User: The target is a DUF1330 domain-containing protein from Pseudomonadota, possibly one domain of it, and the binder is a 64-residue minibinder.

Target sequence: MRPFGYRCRRVAEIDCIPEREEDWMTAYIVVAARVDKRTEGFIEYSKRAGELTSRCGGEYIVRGPAETVLEGEMWGQRPCVISRWPSLEAAKAFWNCEEYQEVLKPLRADTGLYDVGLFEGT

Starting binder: MSKKELEELAEFIYQGYFSKGNDFSAEELKEAIEYAEENYLDSEDPALAKKNIRIAKKYLKELQ

Predicted structure:
């Protein structure tokens, strides 16, 4: 007598949990900006980069100047942008895609200083 | 400032790119904050805009 299905063989533990911890590790793109020029290009960059971030699976979680500078000088001079990503792969795909590199990033050329890092969550 | 310049500076504030390192006069910042307060509900993210306007106001007090 067969159980329901051919063999009630649900090998779910690997196939249904395909992701390793690195695949679940949230990633973050962190920007310390200094925007010297309010060009129309910069304004367009800012709006479209937010739209592209969302389309690529990212989410802005910090966006603005430091509410309070607790120590040091940098954050008094540099607004912060942090986007959260489901993986390093997703964040890298966003950064390296043609729209970001060839269309959006040039819109902010020569508008300021941007230090950008990609980090894994812990 | 012209209306276009006010709109652009307000957007700069809403998006969170304003900081103490920017070269704005207190009067320019005050005008931009007043414009931003009247219009932020039309921005892409009014909650973010409201937070960033609050920080800009704090900075304006430090300039004056």

Where do they meet?

Model: One side of the target's site has nonpolar Val35, Phe42, Ile43 and Val81 among Arg38, Glu40, Ser46 and Lys47. The binder's first helix and the following loop lie there, while its third helix meets the target's stretch from Arg63 to Thr68. Every structure and outcome here is computed, not measured.

User: The first step is N22Q. The binder's loop residue Asn22 hydrogen-bonds to the backbone of target Val35. Is the binder improved?

Model: It appears not; predicted binding is about the same. Gln22 makes the same bond, so the longer amide seems to offer nothing extra. The start remains the running best, which each step builds on until a variant beats it.

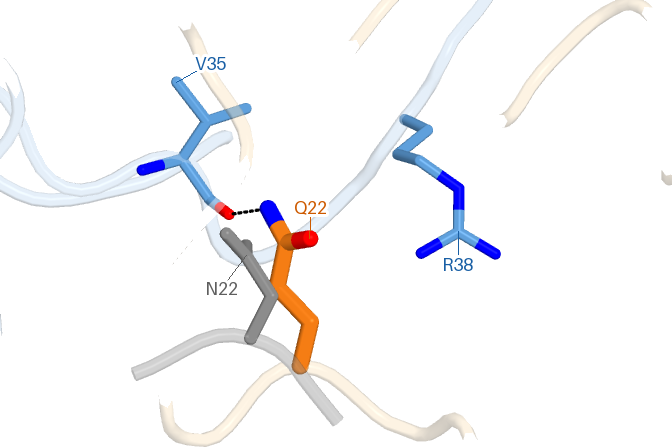
N22Q beside target Val35 and Arg38, with the old side chain gray, the new one orange and target residues blue. The close-ups each come from a single predicted structure, whose polar contacts are dashed; the description keeps to bonds found in a majority of the models.

User: Phe24, in the same binder loop, rests against target Arg38. Is F24D expected to increase affinity?

Model: No; a large decrease is expected. The variant cannot be placed reliably on the target, so its contacts are unknown. Aspartate might seem a match for arginine, but the ring may be needed to support the loop.

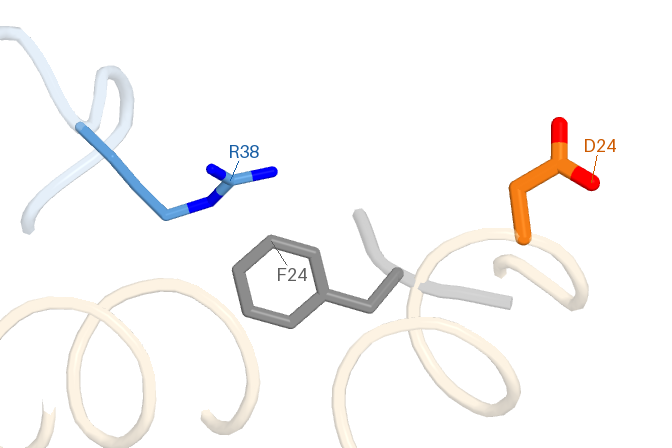
F24D, laid onto the earlier design's pose, with target Arg38.

User: Asn52, in the binder's third helix, hydrogen-bonds to the backbone of target Arg63. Determine whether binding rises after N52D.

Model: No, predicted binding falls. Asp52 only grazes target Arg63, Gly64 and Pro65. Asparagine's side chain can donate a hydrogen bond to a backbone carbonyl and aspartate's cannot, which probably explains the loss.

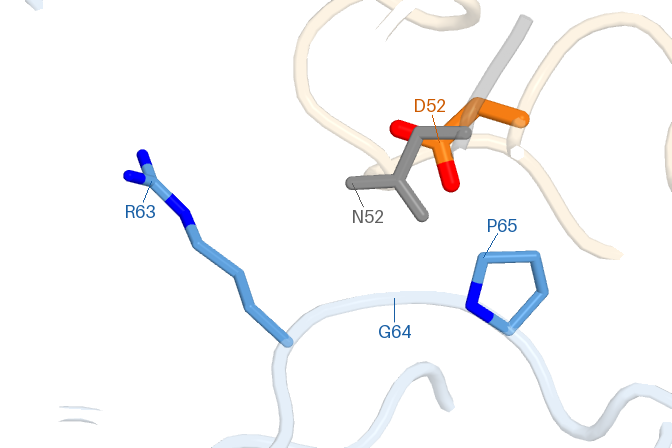
N52D with target Arg63, Gly64 and Pro65.

User: The binder's loop residue Phe18 lightly brushes target Pro65 and Pro79. What's the likely effect of F18R?

Model: Likely a large loss in binding, with no dependable bound arrangement predicted. Such faint contacts don't explain it; perhaps the ring organizes the loop in a way a flexible, charged chain cannot.

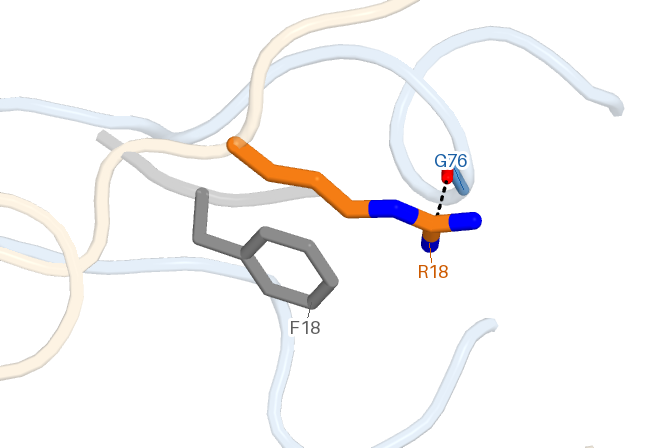
F18R with target Gly76.

User: Lys20, also in that loop, just reaches target Gly76. Does K20P make the binder stickier?

Model: Yes, it is predicted to be stickier. Pro20 sits against Gly76, and binder Lys51 gains a hydrogen bond to the backbone of target Arg63. Proline may stiffen the loop in a shape that fits. K20P joins the running best.

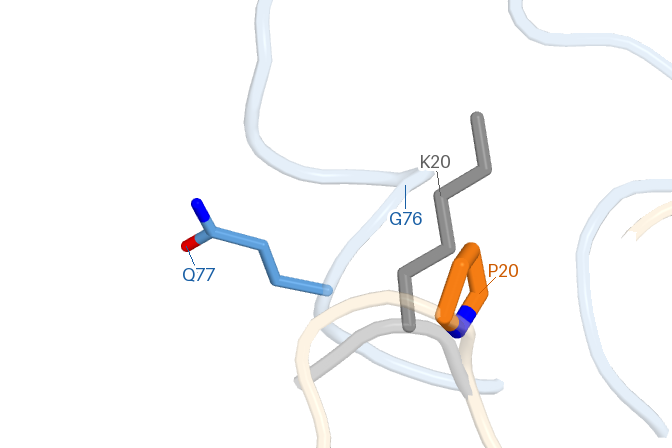
K20P with target Gly76 and Gln77.

User: With Pro20 present, binder Asn22 has no consistent target contact. Is this binder improved by N22Q?

Model: It appears not; computed binding hardly moves. Gln22 only skims target Val35, so the extra reach again seems to add little.

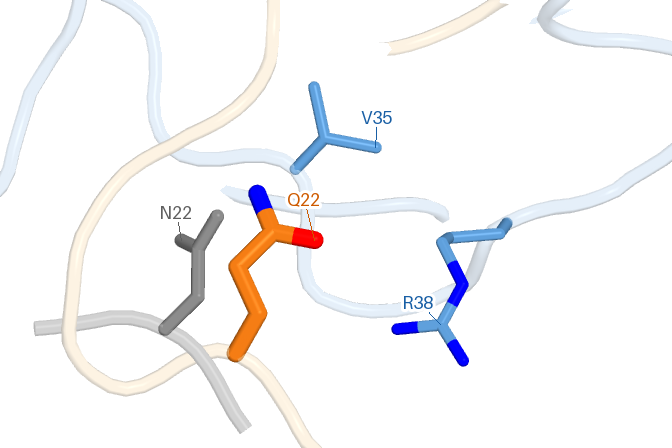
N22Q with target Val35 and Arg38.

User: Binder Phe18 still makes only glancing contact with target Pro65 and Pro79. Is F18P expected to increase affinity?

Model: No; a large decrease is expected. Pro18 brushes the same prolines, but neighboring binder Tyr17 loses its packing against target Ala33 and Val81 while gaining a hydrogen bond to Ser46. Binder Lys51 also loses its bond to target Arg63. With both replacements faring badly, the Phe18 ring probably helps shape the loop.

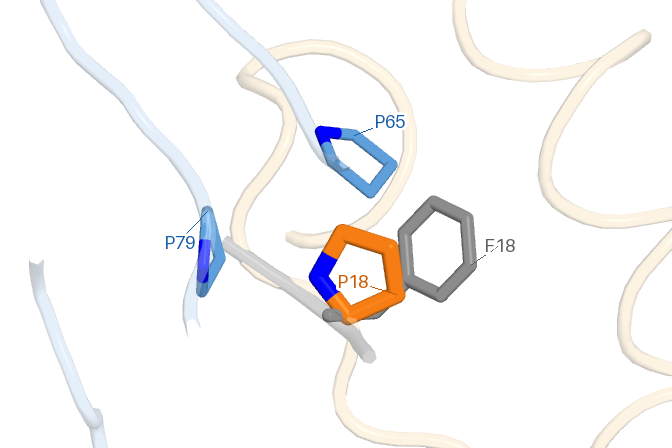
F18P with target Pro65 and Pro79.

User: Glu11, in the binder's first helix, lies against target Lys47. Determine whether binding rises after E11Y.

Model: Yes, predicted binding rises. Tyr11 spreads across target Ile43, Ser46 and Lys47 and hydrogen-bonds to Ser46. A ring tipped with a hydroxyl plausibly suits this partly nonpolar, partly polar surface. The gain comes although binder Phe24, Lys51 and Tyr59 lose contacts with target Arg38, Arg63 and Pro65, respectively. The running best is now K20P+E11Y.

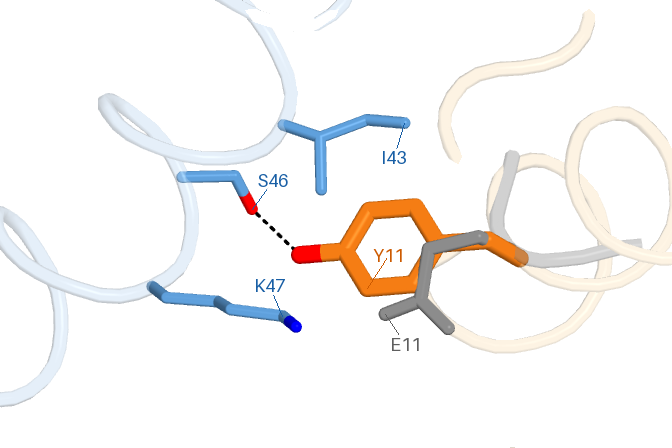
E11Y with target Ile43, Ser46 and Lys47.

User: Tyr59, in the binder's third helix, hydrogen-bonds to the backbone of target Ala66. What's the likely effect of Y59K?

Model: Likely no real change in modelled binding. Lys59 only grazes target Ala66 and Glu67, forming no salt bridge. The lost hydrogen bond apparently matters little, and the running best keeps Tyr59.

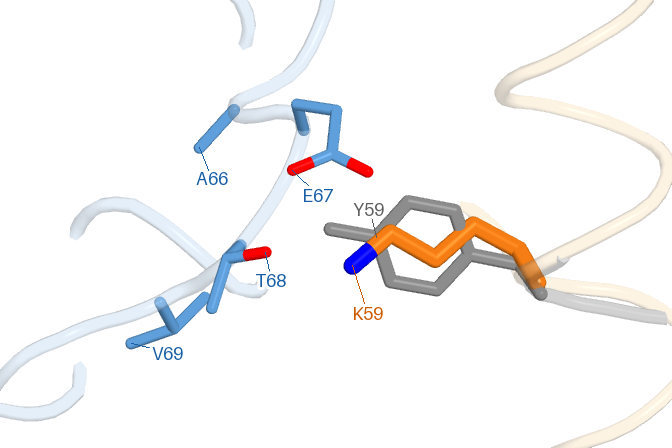
Y59K with target Ala66, Glu67, Thr68 and Val69.

User: Binder Pro20 now nestles against target Pro65 and Gly76. Does P20S make the binder stickier?

Model: No, it is predicted to be about equally sticky. Ser20 hydrogen-bonds to the backbone of target Gly76 through both its own backbone and its hydroxyl. Those bonds may make up for proline's packing and stiffness. Pro20 stays.

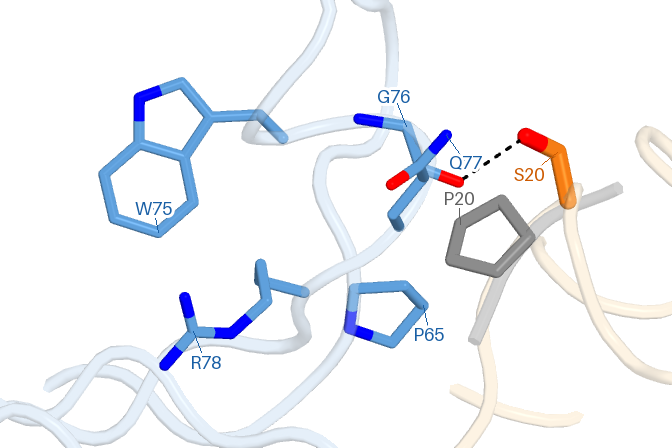
P20S with target Pro65, Trp75, Gly76, Gln77 and Arg78.

User: Binder Tyr11 covers target Ile43, Ser46 and Lys47, with a hydrogen bond to Ser46. Is the binder improved by Y11N?

Model: It appears not; predicted binding worsens. Asn11 has no lasting target contact. Along the same helix, Lys4 loses its salt bridge to target Glu40 and Leu9 leaves target Arg38, though Gln15 gains a bond to target Ser46. Asparagine is probably too short to stand in for the ring.

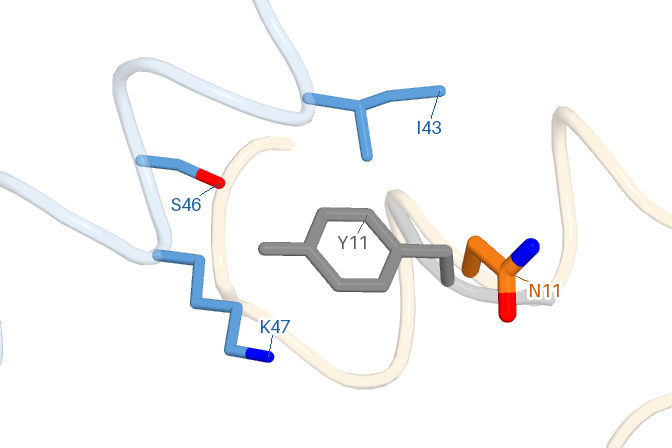
Y11N with target Ile43, Ser46 and Lys47.

User: Glu44, in a binder loop, leans on target Lys47. Is E44D expected to increase affinity?

Model: No; essentially no change is expected. The shorter Asp44 scarcely reaches Lys47, and the salt bridge between binder Lys4 and target Glu40 disappears. Neither contact seems to contribute much.

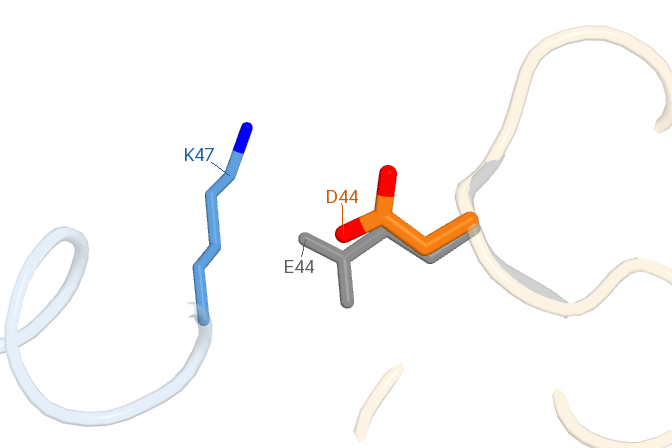
E44D with target Lys47.

User: Phe12, in the binder's first helix, sits among target Val35, Arg38, Phe42 and Ile43. Determine whether binding rises after F12N.

Model: No, computed binding falls sharply. Asn12 keeps only the Arg38 contact, and binder Tyr11 and Phe18 lose packing against target Lys47 and Pro65, respectively. A small polar amide presumably cannot fill this largely hydrophobic patch.

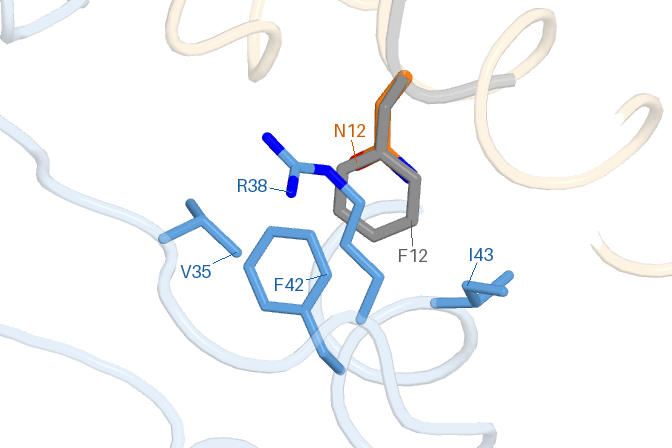
F12N with target Val35, Arg38, Phe42 and Ile43.

User: Leu48, in the binder's third helix, rests on target Arg63. What's the likely effect of L48A?

Model: Likely no real change in predicted binding. Ala48 makes no consistent target contact, while binder Phe24 and Tyr59 regain packing against target Arg38 and Pro65, respectively. Either the leucine adds little or those contacts offset its loss.

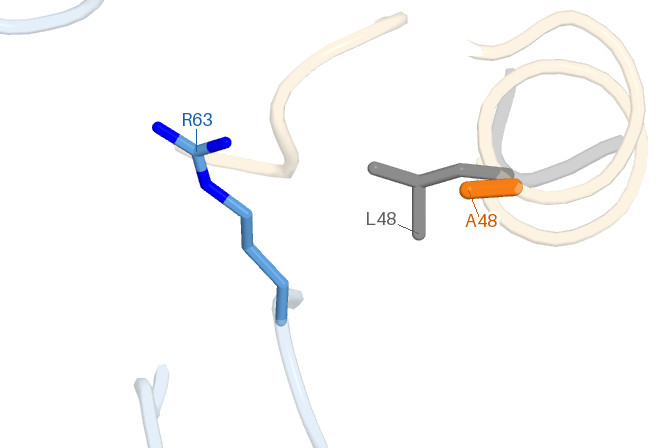
L48A with target Arg63.

User: Leu9, in the binder's first helix, lies against target Arg38. Does L9F make the binder stickier?

Model: Yes, it is predicted to be stickier. Phe9 meets the same arginine, and binder Ser19 gains a hydrogen bond to the backbone of target Val35. An aromatic face may suit arginine's flat, positively charged end better than leucine does. The running best becomes K20P+E11Y+L9F.

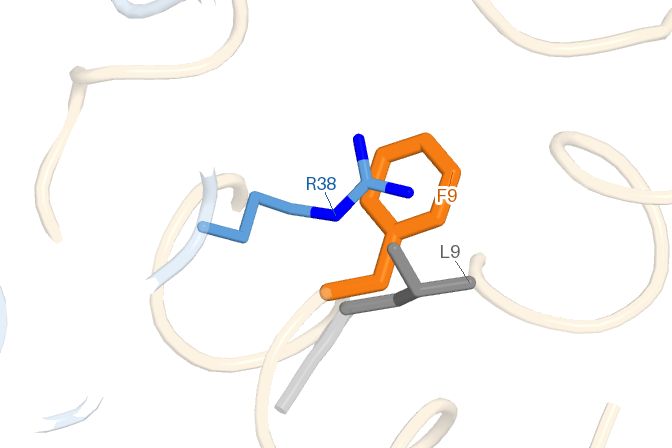
L9F with target Arg38.

User: Binder Phe12 still contacts target Val35, Arg38, Phe42 and Ile43. Is the binder improved by F12Y?

Model: It appears not; modelled binding is about level. Tyr12 keeps those contacts and adds a hydrogen bond to the backbone of target Thr39. The ring seems to be what counts, and the new bond may only repay the cost of taking the hydroxyl out of water. Phe12 stays.

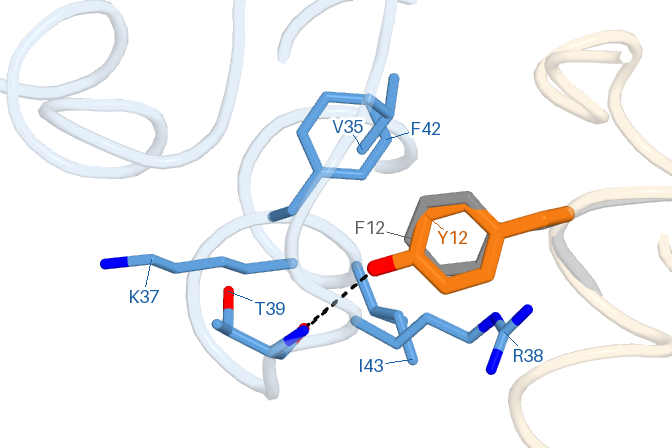
F12Y with target Val35, Arg38, Thr39, Phe42 and Ile43.

User: Lys58, in the binder's third helix, forms a salt bridge with target Glu67 and hydrogen-bonds to its backbone and to Thr68. Is K58R expected to increase affinity?

Model: No; little change is expected. Arg58 keeps both interactions with Glu67 but lacks the bond to Thr68. Either positive side chain appears to serve.

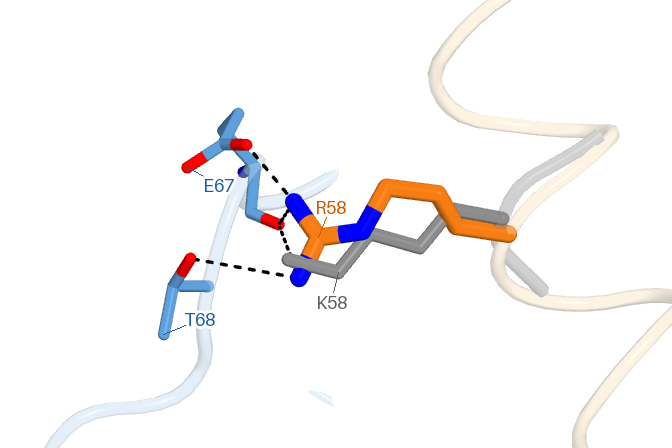
K58R with target Glu67 and Thr68.

User: The binder's loop residue Ser19 hydrogen-bonds to the backbone of target Val35. Determine whether binding rises after S19V.

Model: No, predicted binding falls steeply. Val19 loses that bond and lies against target Pro65, Gln77, Arg78 and Pro79, while binder Pro20 loses its contact with Gln77. Valine has no hydroxyl, and its branching may push the loop out of place, so touching more residues need not mean a better fit.

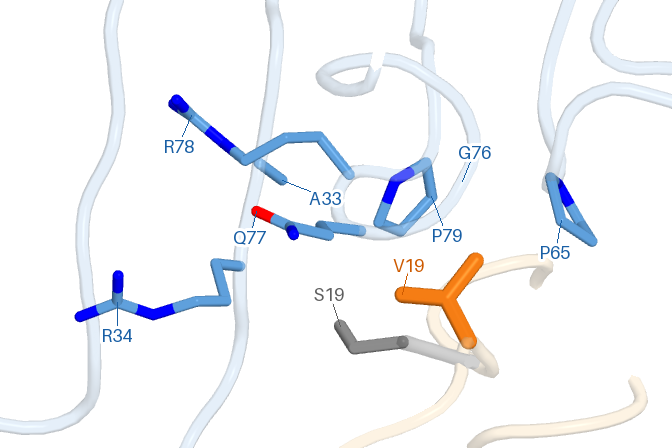
S19V with target Pro65, Gln77, Arg78 and Pro79.

User: Which design is best overall?

Model: The one with the mutations K20P+E11Y+L9F. It is predicted to bind far better than the start, and its interface is modelled with confidence.

Final binder: MSKKELEEFAYFIYQGYFSPGNDFSAEELKEAIEYAEENYLDSEDPALAKKNIRIAKKYLKELQ

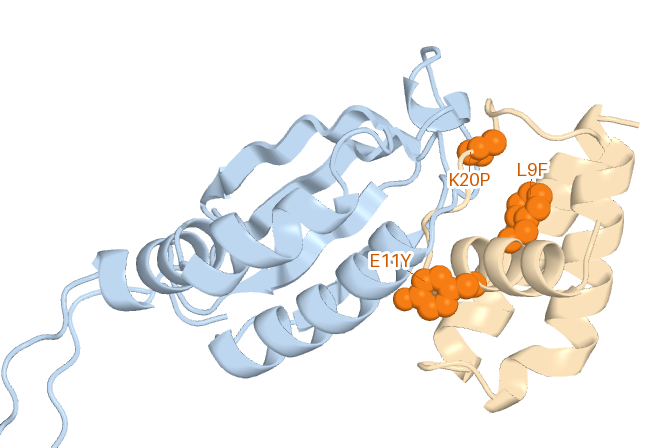
The final complex, with the target pale blue, the binder pale orange and the side chains changed by K20P+E11Y+L9F as orange spheres.

User: What does this target want from a binder?

Model: The predictions favor aromatic rings along the binder's first helix: phenylalanine at position 9 against target Arg38, tyrosine at 11 across target Ile43, Ser46 and Lys47, and phenylalanine or tyrosine at 12 on the patch around target Val35 and Phe42. In the following loop they favor keeping Phe18 and Phe24, possibly for structural support, a small hydrogen-bonding serine at 19, and proline or serine at 20 beside target Gly76.

On the third helix, they favor a hydrogen-bond donor, Asn52, facing the backbone of target Arg63, and accept lysine or arginine at 58 by target Glu67. Binder positions 22, 44, 48 and 59 tolerate the mutations tried without a predicted gain. What they disfavor is giving up the aromatic rings at 11, 12, 18 or 24, placing aspartate at 52, or putting valine at 19.